The target is the ATP synthase delta subunit from Bacillales.

Target sequence: MSSGVAKRYARALFEVAKERGLIEQIESELKDIVAAVESNQELGKILTHNQISIESKEQLLKDLFGAHVAAETLNFLSVLIDNGREHELGEIATAYVAMANEARGVADAVVTTAKPLGEEEVNELAAQFGKKVNKTLRVQTVVDPAILGGVVVRIGDRLYDGSIKRKLEQFAHQ

Starting minibinder: QLAFVSPAKLAAPIARAIEKKDGDIKKAKRMADAVLVDPSAFDEFFAWVDQHPAYEHEGSDNESDIRRRILYGRRQ

Here is the predicted structure of the unmutated complex.
Amino acid sequence: MSSGVAKRYARALFEVAKERGLIEQIESELKDIVAAVESNQELGKILTHNQISIESKEQLLKDLFGAHVAAETLNFLSVLIDNGREHELGEIATAYVAMANEARGVADAVVTTAKPLGEEEVNELAAQFGKKVNKTLRVQTVVDPAILGGVVVRIGDRLYDGSIKRKLEQFAHQ
Amino acid sequence: QLAFVSPAKLAAPIARAIEKKDGDIKKAKRMADAVLVDPSAFDEFFAWVDQHPAYEHEGSDNESDIRRRILYGRRQ
């Protein structure tokens, strides 16, 4: 769940990205930056440390990412540092990705099965459920033997539970 | 794409800023050089940083201002 502050920053960045034709590029860059910050404890400490100057933090980000990201992305990181919102970076990236998905007509879906699916089966499910929600699905698969069989598909707030576990539960209540 | 974060890139700009404020060139250089050689030296580096006054932030969460700064940078 994103905070109102995080959504505001994400929306500002997304609108700039849309105006400049950089939505997907900036999405990829945000993901890379978040991964770098989350994987390096010292970088995280430095960015959130209020005894380290804004200038030092901004120079650090320029040195680390400046050659690898759009100027808009680097400017955005500077805005976060200037405003003391660097701790919101992860939630901001999540909100930005959601806005980018909506703009593409894409939805993230989690497909849960009792046994691993083949690539062709995943593609068929993605196409089938994509038609149901009128979106192109980006599918992540999860294996959970506890559902016994069948398929559970989650798309945003929607759940399509076609598991054998659910059918047995429904039969027991008939 | 962002595989490795160099200790030198992390420590050097911070040490330089503190050196400028504190005036202890030898200690700032020692702190920056130590983390370059041994990342565990970051504990002492942060203890040294903690001895200095906190910086304050100035800015607002105004969306139009944020968007302008993303487009054009800090300077107007």
């Amino acid at each position: 769940m994103s905070s109102g502050v995080a959504k505001r920053y994400a929306r500002a960045l997304f609108e700039v990205a849309k105006e400049r034709g950089l939505i997907e590029q900036i999405e990829s860059e945000l993901k890379d930056i978040v991964a770098a910050v989350e994987s390096n404890q010292e970088l995280g400490k430095i960015l959130t440390h209020n005894q380290i100057s804004i200038e030092s933090k901004e120079q650090l980000l320029k040195d680390l990412f400046g050659a690898h990201v759009a100027a808009e992305t680097l400017n955005f990181l500077s805005v976060l540092i200037d405003n003391g919102r660097e701790h919101e970076l992860g939630e901001i990236a999540t909100a930005y990705v959601a806005m980018a998905n909506e703009a593409r007509g894409v939805a993230d879906a989690v497909v849960t099965t009792a046994k691993p699916l083949g690539e062709e089966e995943v593609n068929e499910l993605a196409a089938q459920f994509g038609k149901k929600v009128n979106k192109t699905l980006r599918v992540q698969t999860v294996v959970d033997p506890a559902i016994l069989g069948g398929v559970v598909v989650r798309i945003g707030d929607r759940l399509y539970d076609g598991s054998i576990k659910r059918k047995l539960e429904q039969f027991a209540h008939q | 794409q962002l595989a490795f974060v160099s200790p030198a890139k992390l420590a050097a700009p911070i040490a330089r800023a503190i050196e400028k404020k504190d005036g202890d060139i030898k200690k700032a250089k020692r702190m920056a050089d130590a983390v370059l050689v041994d990342p565990s030296a970051f504990d002492e580096f942060f203890a040294w940083v903690d001895q200095h006054p906190a910086y304050e932030h100035e800015g607002s969460d105004n969306e139009s201002d944020i968007r302008r700064r993303i487009l054009y940078g800090r300077r107007q």

Every structure and outcome here comes from computation, and no affinity has been measured.

## p.Pro13Ala

Pro13, in the binder's first helix, only grazes target Ser56 and Asp63. Replacing it with alanine brings a large predicted gain. Ala13 rests against target Leu60, and nearby binder Lys9 now hydrogen-bonds to the backbone of target Asp63. Alanine restores the backbone NH that proline lacks, which probably lets the helix sit better. This mutant becomes the template, the design on which further substitutions are made.

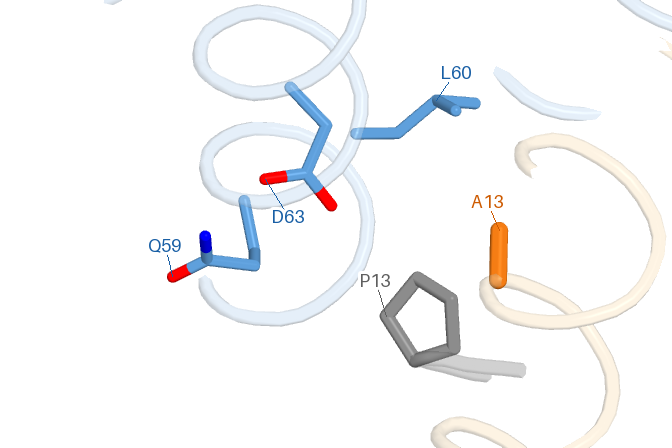
The p.Pro13Ala site, with the old side chain in gray, the new one in orange, and target Gln59, Leu60 and Asp63 in blue. The close-ups each come from a single predicted structure, whose polar contacts are dashed; the text counts only contacts that most of the models share.

## p.Ile70Asp

Binder Ile70, in helix 4, nestles among target Ala12, Leu13, Val16, Glu72 and Phe76. Aspartate here is expected to hurt badly. It hardly reaches target Asn75 and Val79, and the binder shifts position. The likely cause is the cost of burying a charge in a mostly hydrophobic pocket.

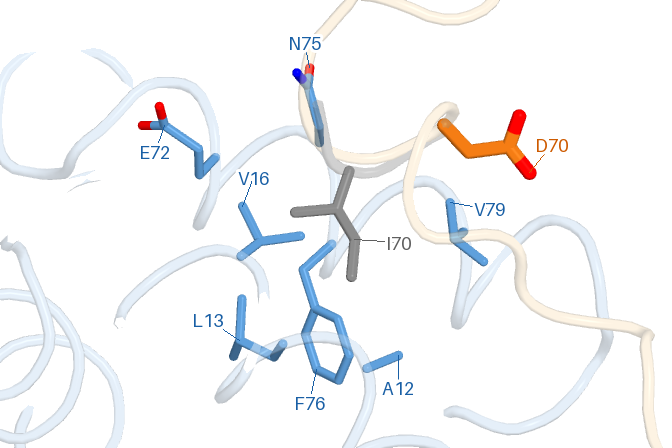
The p.Ile70Asp site among target Ala12, Leu13, Val16 and Phe76.

## p.Tyr72His

On the same helix, binder Tyr72 just brushes target Arg20 and Asn75. Histidine leaves the prediction essentially unchanged, so the template stays. His72 only skims Asn75, suggesting that neither ring contributes much.

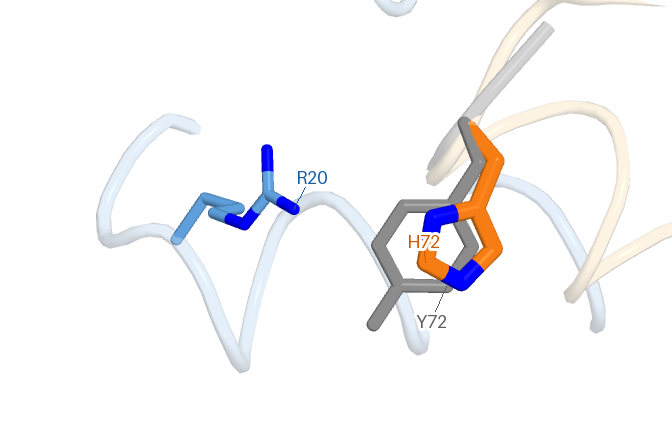
The p.Tyr72His site near target Arg20.

## p.Val49Ala/p.Tyr55Pro

Binder Val49, in helix 3, contacts target His49 and Gln51. Binder Tyr55, in the following loop, lies along target Gln51, Ile52 and Ser53 and shares a backbone hydrogen bond with Asn50. The double mutant is a much poorer predicted binder.

Ala49 touches target Ile52 instead, while Pro55 keeps only a faint contact with Asn50. Proline lacks both an aromatic ring and a backbone NH, a plausible explanation, but the two substitutions cannot be separated here.

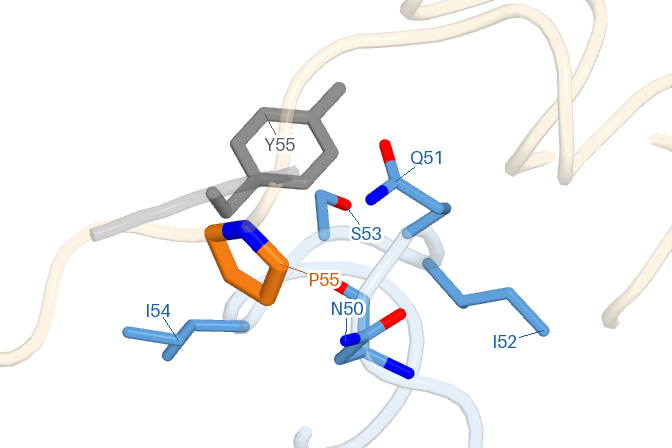
The p.Tyr55Pro site beside target Asn50 through Ile54.

## p.Val49His

This time binder Val49, which leans on target His49 and Gln51, changes alone. The substitution is computed to be strongly unfavorable. The new histidine scarcely meets target Asn50 and Gln51, and two hydrogen bonds disappear: binder Asp50 to target His49, and binder Tyr55 to target Asn50. The larger, more polar ring seems to disturb its neighbors' fit against this target loop.

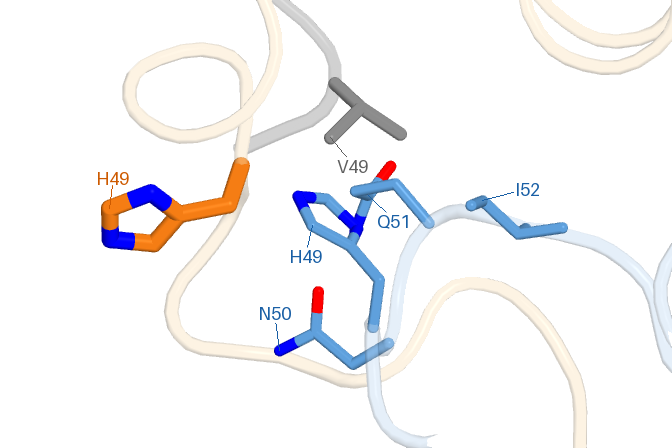
The binder's p.Val49His site facing target His49 through Ile52.

## p.Leu10Gln

Binder Leu10, in helix 1, sits against target Leu43 and Leu60. Glutamine produces a large predicted loss. It forms a hydrogen bond to target Asn40 but gives up the leucine contacts, and that polar bond apparently cannot repay the lost hydrophobic packing.

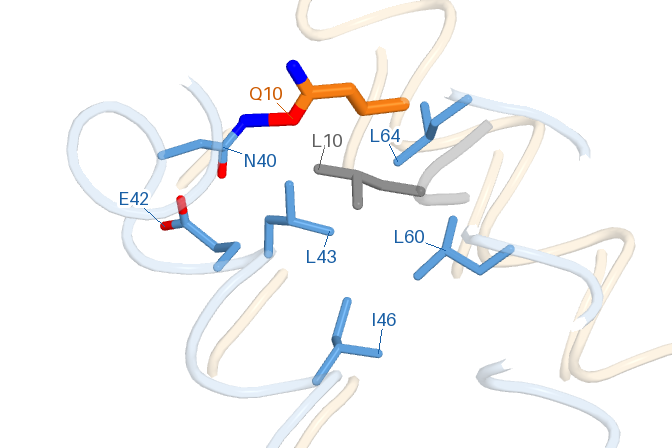
The p.Leu10Gln site with target Asn40, Leu43 and Leu60.

## p.Leu2Pro

Near the binder's N-terminus, Leu2 touches target Asp32. Proline is computed to be neutral and is not kept. Pro2 has no stable partner on the target, so the original contact looks dispensable.

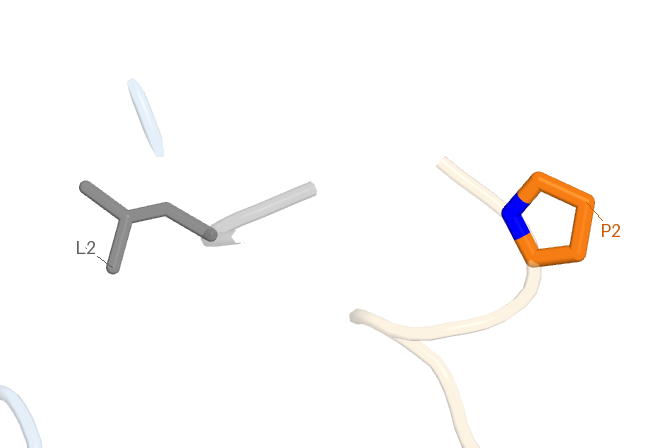
The p.Leu2Pro site, with the old binder superimposed on the new pose.

## p.Val49Leu/p.Ala54Asp

Both binder positions face the same target loop, Val49 at His49 and Gln51, and Ala54 at Asn50. Together, the substitutions are expected to hurt. Yet Leu49 adds a contact with target Ile52, and Asp54 adds a hydrogen bond to target Gln51. The contacts do not explain the loss, and neither substitution can be singled out.

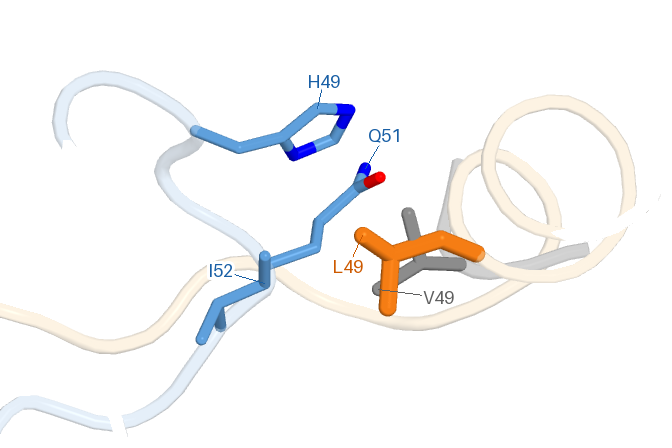
The p.Val49Leu site against target His49, Gln51 and Ile52.

## p.Asp50Gln

Binder Asp50, in helix 3, hydrogen-bonds to target His49 and, through its backbone, to Gln51. The glutamine mutant is a far poorer predicted binder. Both bonds vanish, and distant binder Val5 loses its hold on target Asn40, Leu43 and Leu64. A short, negatively charged side chain probably suits the histidine better than a longer, neutral amide.

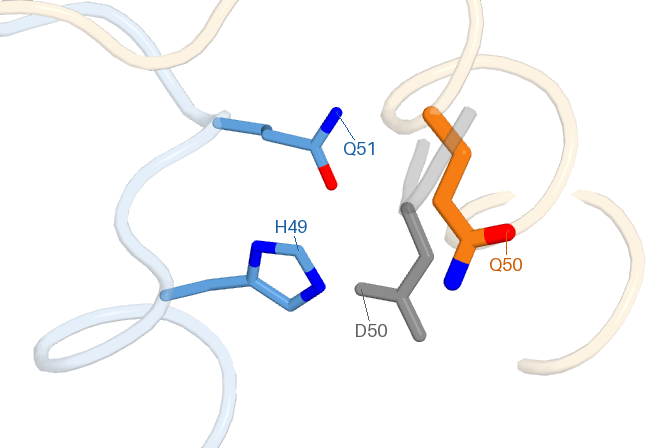
The p.Asp50Gln site beside target His49 and Gln51.

## p.Leu2Lys/p.Ile66Val

Binder Leu2 contacts target Asp32, while Ile66, in helix 4, fits against target Tyr9, Ala12 and Val79. The pair makes little predicted difference and is not carried forward. Lys2 finds no lasting contact, though binder Phe4 takes over at Asp32. Val66 retains the isoleucine's partners, suggesting that a slightly smaller hydrophobic side chain suffices.

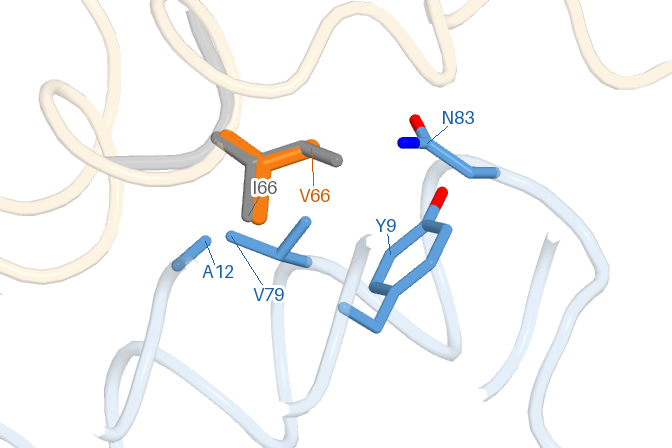
The p.Ile66Val site with target Tyr9, Ala12 and Val79.

## p.Lys20Glu/p.Asp61Glu

Binder Lys20, in helix 1, rests on target Ser53. Binder Asp61, in a loop, forms a salt bridge with target Arg85 and hydrogen bonds with Tyr9 and Arg8. The combination is computed to be favorable, and both substitutions join the template.

Glu20 hydrogen-bonds to target Ser53 and Ser56, despite the like charge of target Glu55 nearby. Glu61 keeps Tyr9 and Arg85, drops the Arg8 bond and reaches target Asn83. The serine bonds may drive the gain, since a carboxylate is a good acceptor for hydroxyl groups, but this mutant does not isolate them.

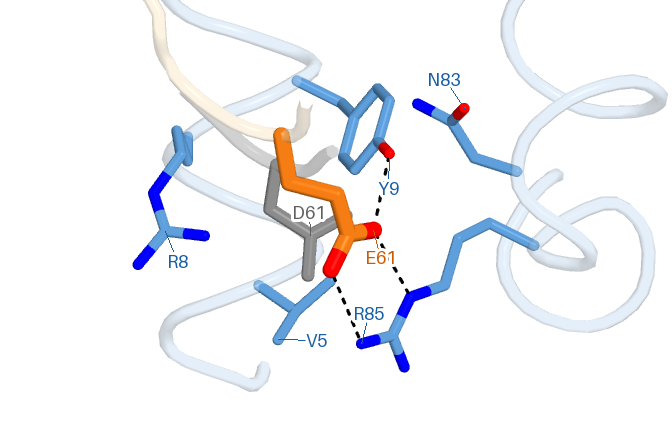
The p.Asp61Glu site among target Arg8, Tyr9, Asn83 and Arg85.

## p.Phe42Tyr/p.Glu61Asp

Binder Phe42, in helix 3, lies against target Glu42, and binder Glu61 engages target Tyr9, Asn83 and Arg85. Adding a hydroxyl to the first and reverting the second leaves predicted binding about level, so the template stands. Tyr42 keeps the same partner, and Asp61 still holds Tyr9 and Arg85. Either acid seems adequate, which points tentatively to Glu20 as the source of the previous gain.

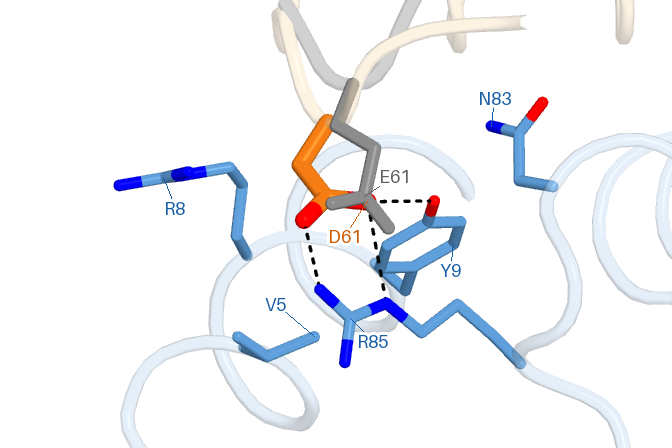
The p.Glu61Asp site with target Tyr9, Asn83 and Arg85.

## p.Pro53Ser

Binder Pro53, in a loop, makes only glancing contact with target Gln51. Serine brings no appreciable predicted change and is not adopted. Its contact is just as faint, as might be expected at the edge of an interface.

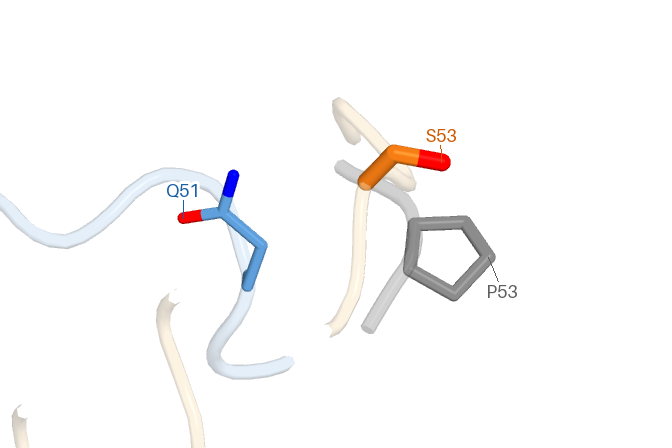
The p.Pro53Ser site near target Gln51.

## p.Lys21Arg

Binder Lys21, in helix 1, donates a hydrogen bond to the backbone of target Gln51. Arginine is expected to help, and it enters the template. Arg21 makes the same bond, so the contacts alone do not account for the gain. Its longer reach and guanidinium group may offer better geometry.

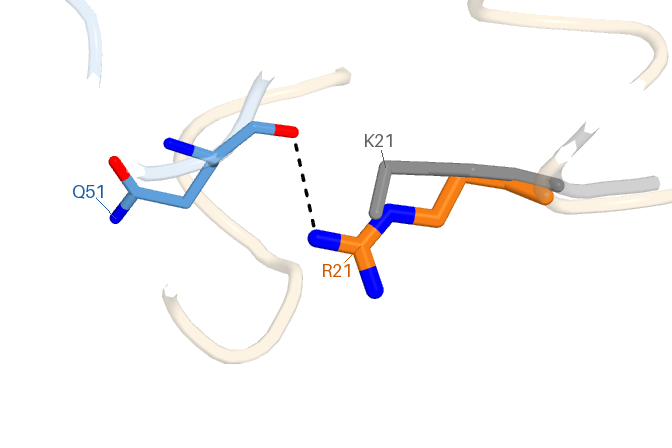
The p.Lys21Arg site beside target Gln51.

## p.Ala17Val/p.Ile18Val

In the binder's first helix, Ala17 lightly brushes target Ile52 and Ser56, while Ile18 has no consistent target partner. The double mutant is computed to be neutral and is set aside. Val17 now presses on Ile52 and Val18 stays out of contact, so the added packing brings no evident net benefit.

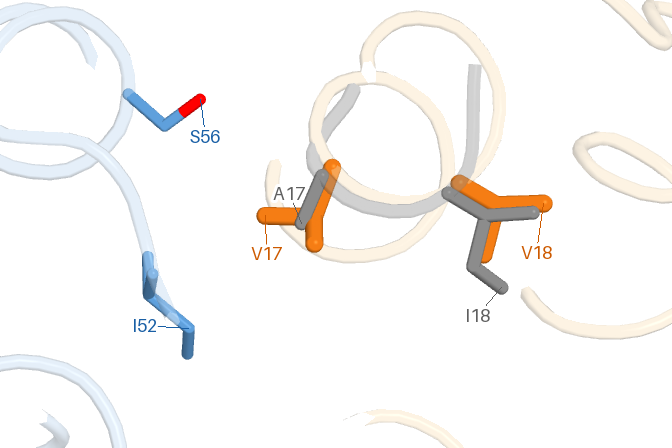
The p.Ala17Val/p.Ile18Val sites with target Ile52 and Ser56.

## p.His52Phe

Binder His52, in a loop, hardly touches target Gln51. With phenylalanine the prediction is much the same, and the template is retained. The new ring is equally peripheral, probably leaving its greater hydrophobicity unused.

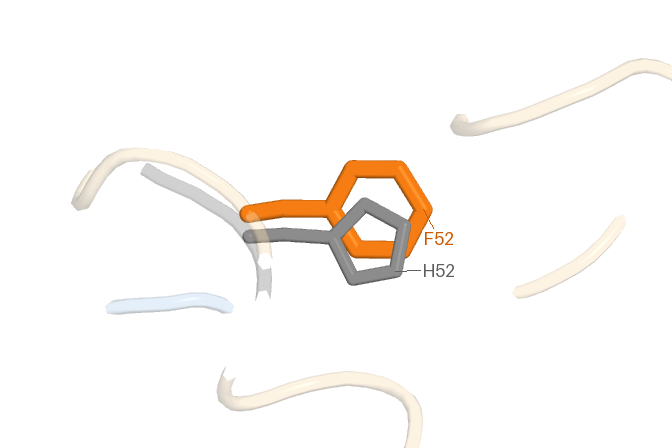
A close-up of the binder's p.His52Phe site.

## What the predictions favor

The best design carries p.Pro13Ala/p.Lys20Glu/p.Lys21Arg/p.Asp61Glu. It is a far better predicted binder than the starting design, and its interface is modelled with confidence.

Final sequence: QLAFVSPAKLAAAIARAIEERDGDIKKAKRMADAVLVDPSAFDEFFAWVDQHPAYEHEGSENESDIRRRILYGRRQ

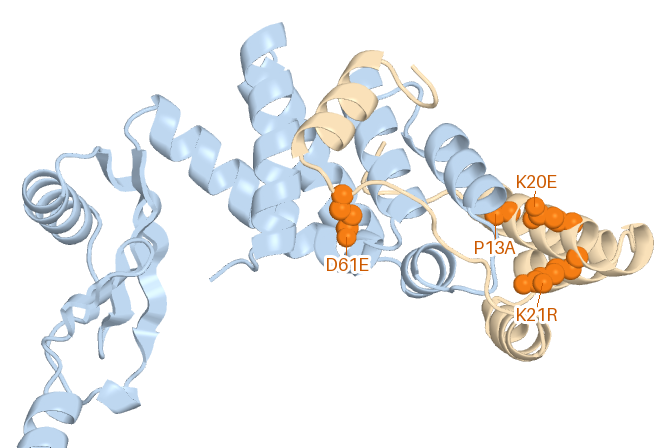
The final complex, with the target in pale blue, the binder in pale orange, and side chains that differ from the start as orange spheres.

The predictions favor hydrophobic side chains on two target patches. Binder Leu10 and Ala13 cover the surface around target Leu43 and Leu60, with alanine much preferred to proline in that helix. Binder Ile70 fills the pocket lined by target Ala12, Leu13, Val16 and Phe76, supported by isoleucine, or apparently valine, at binder position 66.

The target stretch from His49 to Ser56 appears to need a precise fit. The binder does best with compact Val49, short acidic Asp50, Tyr55 with its backbone hydrogen bond, and Arg21, probably helped by Glu20 at the target serines. Elsewhere, either acid at binder position 61 pairs with target Tyr9 and Arg85.

The models argue against polar replacements for binder Leu10 or Ile70, histidine at 49 and glutamine at 50. Proline at 55 is also suspect, though it was tried only in a pair. Binder positions 2, 52, 53 and 72 tolerate the substitutions tried but show no predicted gain from them.